A binder for this site on the mRNA interferase from Deinococci has a mixed surface to satisfy. Long, positively charged arginine and lysine side chains lie among small nonpolar patches of proline, valine and leucine, while exposed backbone offers hydrogen bonds. Covering the greasy parts means also finding partners for the polar groups that lose their water.

The target sequence: MKQPASESATLERGQIVLVDFGERGQAEVSFKRPAVVVTNNFANYYAPLVTVIPITSQGLDNIYPMQLLLPYTQTGLPKDSKAQVELIGHIRKDRIVRPVGRLSAELLGELDRRIREHLAL

The starting binder, a nanobody: QVQLQESGGGLVQAGGSLRLSCAASGSIFSISFMGWYRQAPGKQRELLASINRNGKTFYADSVKDRFTISRDNAKNTVYLQINSLKPEDTAVYYCNSDVLGPNDNYESYWGQGTQVTVSS

Structure prediction before any mutation:
């Protein structure tokens, strides 16, 4: 491991970042959406891949048990949103466009509980 | 649909200060993020500071104690105060804005940039 994060923002668990989820196909489509970083900080620092949970402002009238409401006042998001734990997945770090915000300690604890339940841990 | 115009750059001696301005026009009520980046020749563009719609700010560690972002909502203008300037701060400074579109797709808009040159 080299290249400390001093050249760019440090990536930390619970941070909300803007991610380009665009398809790799015949017609490249840019699709930028926020997501919560849930990989431990050792892996966030050293690994080329991180695990994220996507965020949407859609469907807030129907929040499933594995989803978590994210109030805009507590996250840095532009609108009330929800984290969709069922869509947990990996991305390459070079897909991260910029920071957006961060979960409070309370919200991150709530998210952790939903992750454990969804993954039966 | 958002237009950004930077101003306030120029030549300044090391240790000096400048205030950069970014005036936004167009569909400004849709703006979710205003940020300042810089890019020196041969280097990657780096985010320096930002302010979101809620007024929450972010600063890169490299400038945290020297740069201050602020906003004047009446003028739809974001400012970057850059103090204690060093020759390594020489770069083109860009204003950036994000608009949250339908289905959570973010669209980014950029100004043309303003040159900051710091002489010793």
């Amino acid at each position: 491991m080299k290249q400390p994060a001093s050249e760019s923002a440090t990536l930390e668990r619970g941070q909300i970042v803007l991610v380009d989820f665009g398809e790799r196909g015949q017609a490249e489509v840019s699709f930028k959406r926020p997501a919560v970083v849930v990989t431990n900080n050792f892996a966030n620092y050293y690994a080329p891949l991180v695990t994220v949970i996507p965020i949407t402002s859609q469907g807030l009238d129907n929040i499933y048990p594995m989803q978590l409401l994210l109030p805009y006042t507590q996250t840095g998001l532009p609108k009330d949103s929800k984290a969709q734990v069922e869509l947990i997945g990996h991305i390459r770090k070079d897909r991260i466009v910029r920071p957006v915000g961060r979960l409070s300690a309370e919200l991150l604890g709530e998210l952790d509980r939903r992750i454990r339940e969804h993954l039966a841990l | 649909q958002v237009q950004l115009q930077e101003s306030g750059g120029g030549l300044v001696q090391a240790g000096g200060s400048l205030r950069l301005s970014c005036a936004a026009s167009g569909s400004i009520f849709s703006i979710s993020f205003m940020g300042w980046y810089r890019q020196a020749p041969g280097k990657q563009r780096e985010l320096l500071a930002s302010i979101n719609r809620n007024g929450k700010t972010f600063y890169a560690d490299s400038v945290k104690d020297r740069f201050t972002i602020s906003r004047d909502n009446a003028k739809n203008t974001v400012y970057l105060q850059i103090n204690s300037l060093k020759p390594e701060d020489t770069a083109v400074y860009y204003c950036n804005s994000d608009v949250l579109g339908p289905n959570d797709n973010y669209e980014s808009y950029w100004g043309q940039g303003t040159q900051v040159t710091v002489s010793s």

Residues are numbered sequentially along each chain, not by an antibody scheme. All structures and binding changes here are computed, with nothing measured in the lab.

At the start, the nanobody's CDR3 loop lies against target residues 31 to 34 and reaches Thr56, Ser57, Pro78 and Arg98. CDR1 meets target Pro78 and Arg98, and CDR2 meets Tyr72, Gly76 and Pro99. Each mutant is compared with the parent sequence, meaning the best design up to that point.

## Phe33 to Val

Honestly, the Phe33 to Val mutant looks like a large improvement in predicted binding. In CDR1, the phenylalanine rests against target Arg98, whereas valine touches both Arg98 and Val100. The nanobody also shifts: its Asn52 and Asn54 gain hydrogen bonds to the backbone of target Val100 and Thr73, respectively, and its Arg53 meets Gly76. The smaller side chain probably lets CDR2 settle more snugly. Val33 joins the parent sequence.

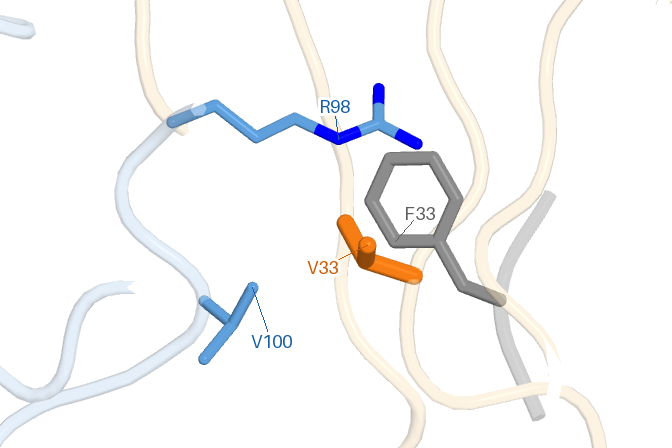
Phe33 to Val, with the old side chain in gray, the new one in orange, and target Arg98 and Val100 in blue. These views use one predicted model apiece and draw its polar contacts as dashes; the text follows the consensus of the predictions, so the two can differ.

## Lys56 to Gln

Following the mutation of Lys56 to Gln in CDR2, predicted binding is enhanced. Lysine forms a salt bridge with target Glu7. Glutamine gives that up to lie along target Arg102 and hydrogen bond to its backbone. A neutral amide plausibly suits this spot better than a second positive charge beside an arginine. Gln56 is carried forward.

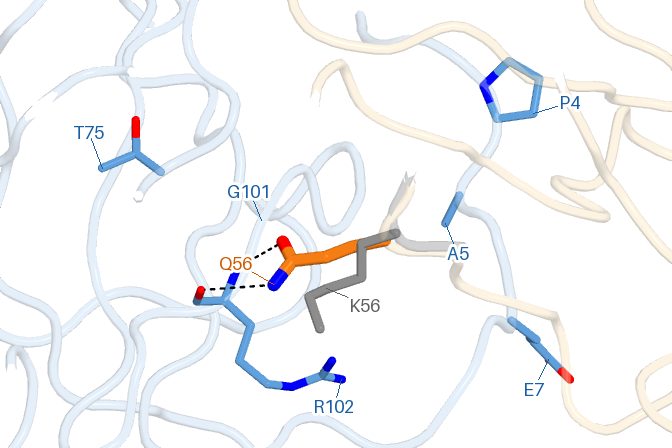
Lys56 to Gln, with target Glu7, Gly101 and Arg102.

## Val33 to Tyr

Val33 to Tyr appears to impair modelled binding severely. Tyrosine touches the same target residues as valine, Arg98 and Val100, but binder Gln56 stops resting against Arg102. Both aromatic residues tried here fare far worse than valine, which suggests that a ring is too bulky for a good fit. Val33 stays.

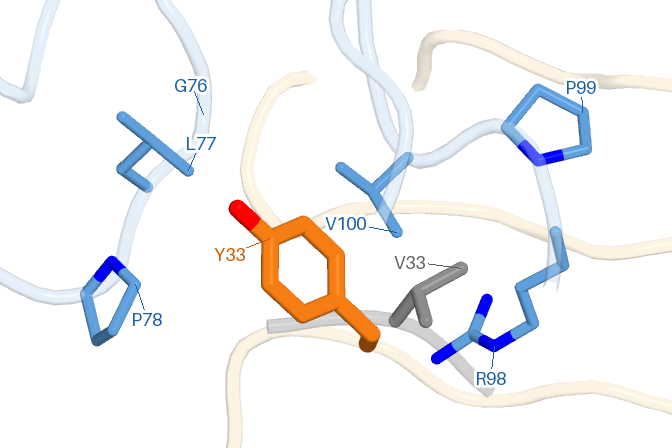
Val33 to Tyr, with target Pro78, Arg98 and Val100.

## Asn54 to Leu

The Asn54 to Leu mutant looks like a wash in the predictions. This CDR2 asparagine hydrogen bonds to the backbone of target Thr73 and touches Gly76. Leucine cannot make that bond, but it spreads along the loop from Thr73 to Gly76, and the broader contact may repay the loss. The parent sequence keeps Asn54.

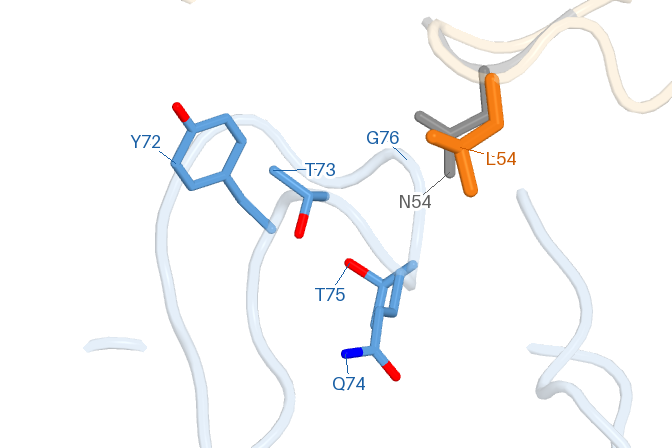
Asn54 to Leu beside the target loop from Tyr72 to Gly76.

## Phe58 to Leu

After Phe58 to Leu in CDR2, computed binding is reduced. The phenylalanine ring covers target Pro99, Val100 and Gly101, while leucine reaches only Pro99. The binder's framework Leu47 also loses touch with target Arg98. A broad, flat side chain seems better able to cover this stretch of strand, and Phe58 remains.

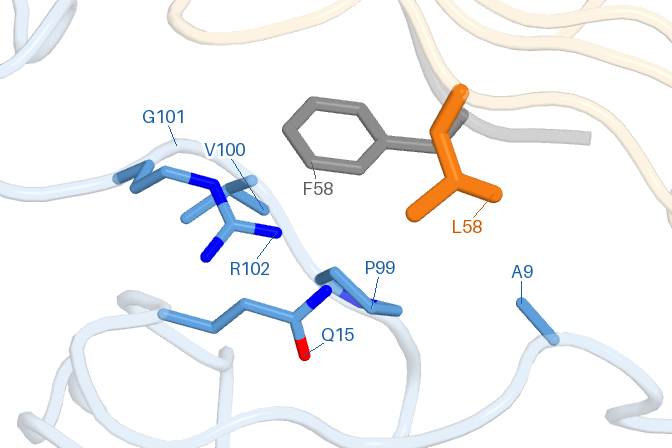
Phe58 to Leu, with target Pro99, Val100 and Gly101.

## Ser108 to Asp

Ser108 to Asp appears to have no real effect on predicted binding. In CDR3, a hydrogen bond to target Lys32 becomes a salt bridge. Contacts around target Pro78 and Arg98 are reshuffled, and binder Gln56 loses its packing against Arg102. Pairing charges means stripping water from both, which may cancel the benefit. The mutation is not kept.

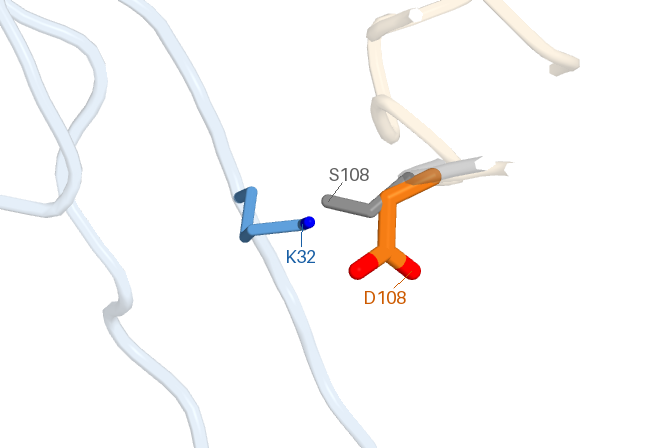
Ser108 to Asp next to target Lys32.

## Asn54 to Gly

Honestly, the Asn54 to Gly mutant looks like a step backward for modelled binding. Glycine loses the hydrogen bond to target Thr73 and only grazes Gly76. Binder Asn52 picks up contact with Gly76, but Arg53 loses it, and binder Tyr106 comes away from Pro78. Given that leucine is tolerated, position 54 seems to need a side chain, polar or not, that reaches the target loop. Asn54 stays.

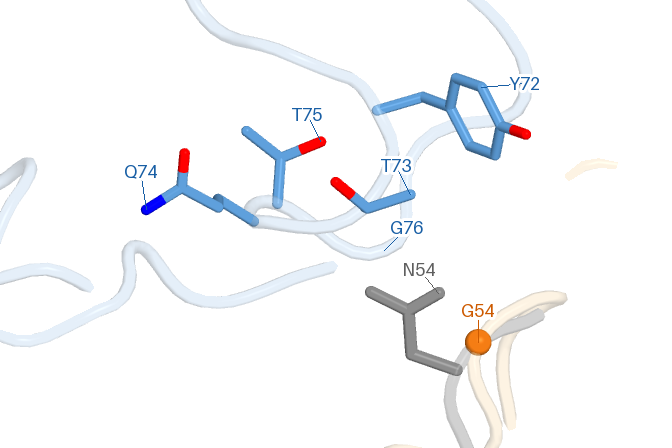
Asn54 to Gly, with target Thr73 and Gly76.

## Gln56 to Glu

With Gln56 changed to Glu, binding is predicted to weaken. Glutamate has nearly the same shape, and its charge might seem a natural match for target Arg102, yet it hardly reaches that residue or Gly101. The backbone hydrogen bond is gone, possibly because it depends on glutamine's amide as a donor. Gln56 is retained, having outperformed a residue of each charge.

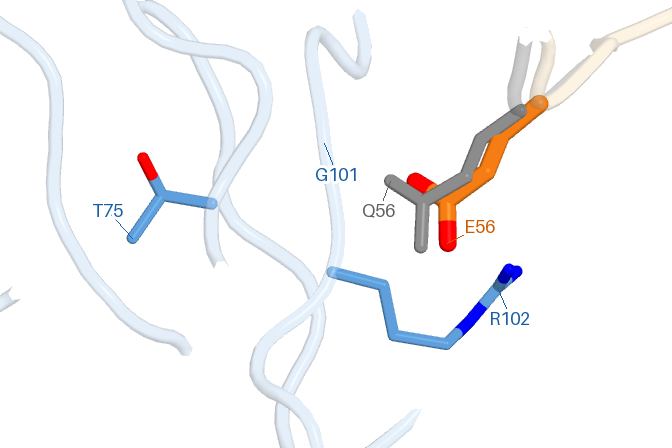
Gln56 to Glu, with target Thr75, Gly101 and Arg102.

## Ser32 to Pro

Ser32 to Pro appears to leave computed binding about where it is. The CDR1 serine touches target Pro78, while proline finds no lasting partner. Binder Val33 and Met34 gain backbone hydrogen bonds to target Arg98, and binder Ser50 bonds to the Pro99 backbone. Some packing against Arg98 and Arg102 disappears, along with a hydrogen bond to target Arg33, so the changes may simply balance. Ser32 remains.

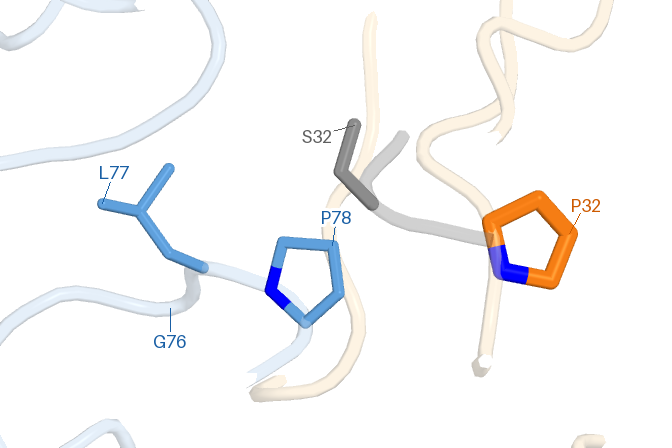
Ser32 to Pro near target Gly76, Leu77 and Pro78.

## Asp104 to Gln

The Asp104 to Gln mutant looks like a draw for predicted binding. This CDR3 aspartate hydrogen bonds to target Thr56 and Ser57 and, through its own backbone, to Arg33. Glutamine keeps the bonds to Arg33 and Ser57, leaves Thr56 and touches Gln58. The negative charge therefore seems dispensable, though the parent sequence keeps Asp104.

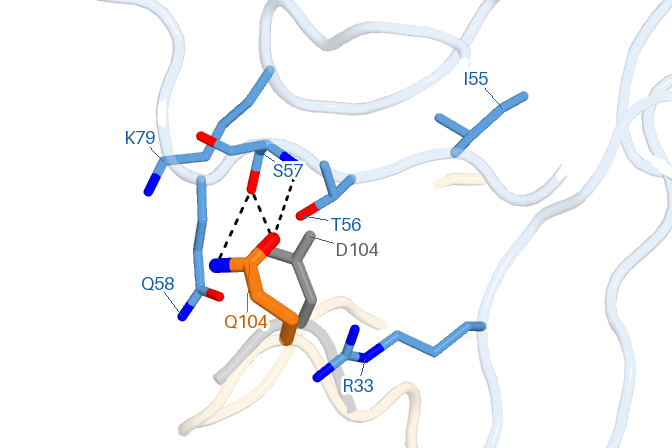
Asp104 to Gln, with target Arg33, Thr56, Ser57 and Gln58.

## Ser108 to Leu

Following Ser108 to Leu, modelled binding is essentially unaltered. Leucine leans on target Lys32 where serine makes a hydrogen bond, and binder Gln56 loses its packing against Arg102. Polar, charged and nonpolar residues perform alike at position 108, suggesting that it contributes little. The serine stays.

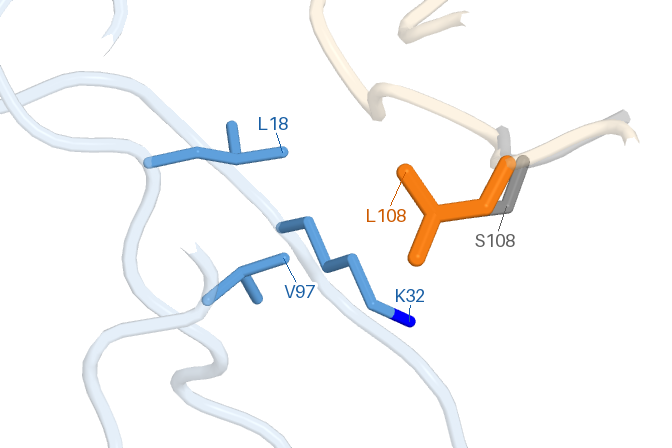
Ser108 to Leu, with target Leu18, Lys32 and Val97.

## Leu100 to Val

Leu100 to Val appears to impair predicted binding. Either CDR3 side chain touches target Pro78 and Lys79, but with valine, contacts fall away elsewhere: binder Val33 from Arg98, Arg53 from Gly76 and Tyr106 from Pro78. Leucine's longer reach may set a spacing that suits the neighbouring loops. Leu100 is retained.

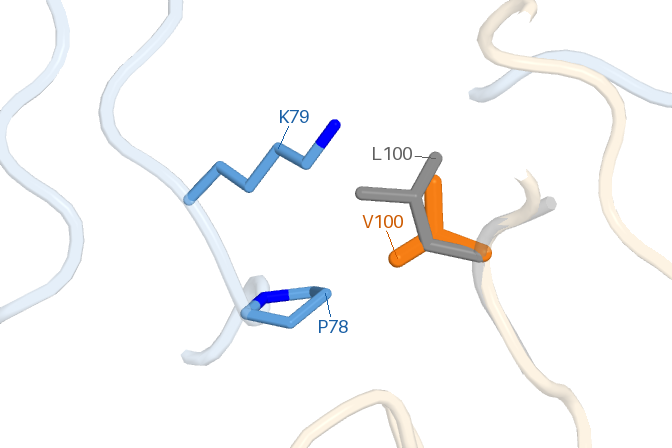
Leu100 to Val against target Pro78 and Lys79.

## Asp104 to Trp

The Asp104 to Trp mutant looks like a setback in computed binding. Tryptophan touches much more of the target, adding Pro34, Ile55, Leu77, Lys79 and Ser81, and bonds to the Ile55 backbone. However, the hydrogen bonds to Thr56 and Ser57 vanish, and binder Asn105 and Tyr106 lose contact with target Phe31 and Pro78, respectively. Aspartate and glutamine both bond to Ser57, and extra bulk seems a poor substitute. Asp104 stays.

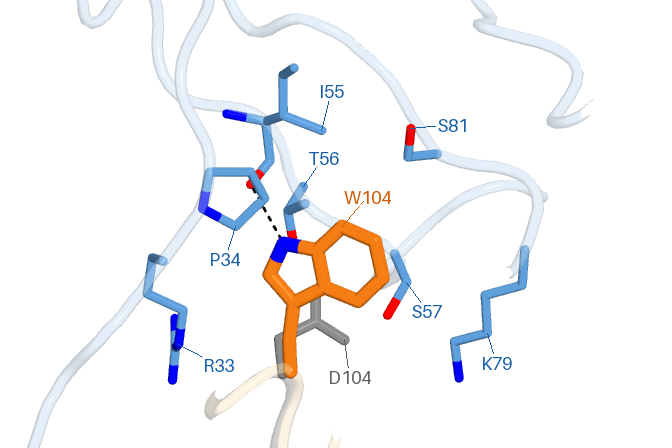
Asp104 to Trp, with target Arg33, Ile55, Thr56, Ser57 and Lys79.

## Ser32 to His

After Ser32 to His, binding is expected to be weaker. Histidine goes beyond serine's contact with target Pro78, reaching Leu77 and Val100 and bonding to the Gly76 backbone. Binder Tyr106 does lose its packing against target Lys32, but the contacts do not clearly explain the decline. The mutation is dropped.

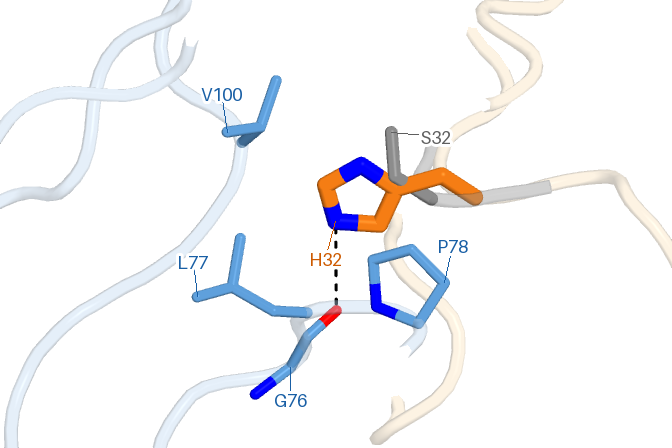
Ser32 to His, with target Gly76, Leu77, Pro78 and Val100.

## Ile31 to Tyr

Ile31 to Tyr appears to make little difference to predicted binding. The CDR1 isoleucine only brushes target Pro78, whereas tyrosine sits against it and binder Ser32 gives up that contact. Gains elsewhere at target Tyr72, Gly76 and Arg98 come with losses at Lys32 and Arg102, apparently an even trade. Ile31 remains.

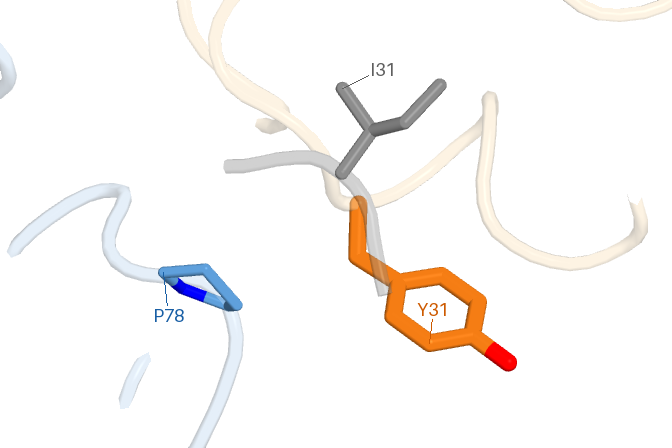
Ile31 to Tyr beside target Pro78, with the old binder laid onto the new pose.

## Asp98 to His

Honestly, the Asp98 to His mutant looks like an improvement in modelled binding. The CDR3 aspartate touches target Leu18 and forms a salt bridge with target Arg98. Histidine keeps the Leu18 contact and both lies against the arginine and hydrogen bonds to it. A polar ring that offers packing as well as a bond may be worth more here than a charge. Binder Ser108 loses its hydrogen bond to Lys32, which already seemed expendable. His98 is kept.

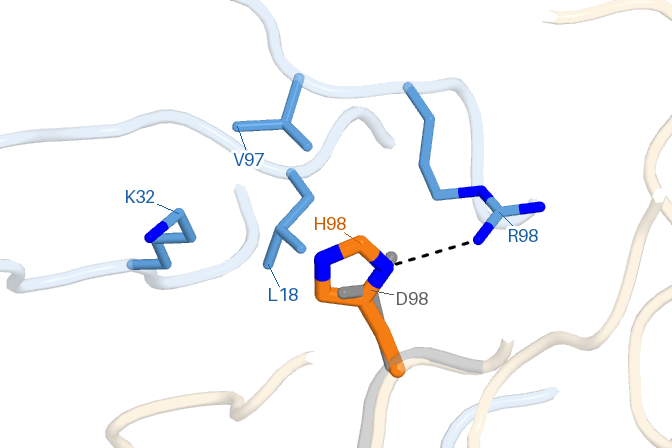
Binder Asp98 to His, with target Leu18, Lys32, Val97 and Arg98.

## What this target wants

The best design combines Phe33 to Val, Lys56 to Gln and Asp98 to His. It is predicted to bind far better than the starting nanobody, with a confidently modelled interface.

Its sequence: QVQLQESGGGLVQAGGSLRLSCAASGSIFSISVMGWYRQAPGKQRELLASINRNGQTFYADSVKDRFTISRDNAKNTVYLQINSLKPEDTAVYYCNSHVLGPNDNYESYWGQGTQVTVSS

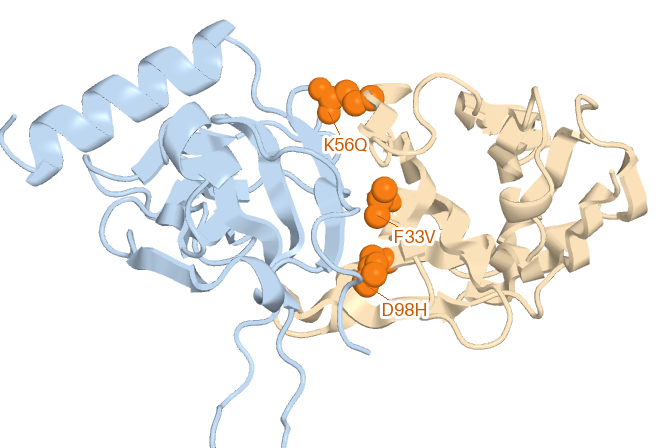
The whole final complex, with the target in pale blue, the binder in pale orange and the side chains that differ from the start as orange spheres.

Along the target strand from Arg98 to Arg102, the predictions favor a compact valine at binder position 33, a neutral amide at 56, a broad aromatic ring at 58 and histidine over aspartate at 98. Against the target loop from Thr73 to Lys79, they favor side chains with enough reach: asparagine or leucine at 54, and leucine at 100. Position 104 does best with a polar residue that bonds to target Ser57. Binder Asn103, Asn105 and Tyr106 hold the region around target Lys32 in the model, though no mutant tests them.

The substitutions tried at binder positions 31 and 108 change little, as does proline at 32. The predictions argue against aromatic rings at 33, either charge at 56, histidine at 32, tryptophan at 104, and trimming the side chains at 54, 58 or 100. On this positively charged surface, they favor well-fitted neutral side chains and hydrogen bonds to the backbone over added negative charge or sheer contact area.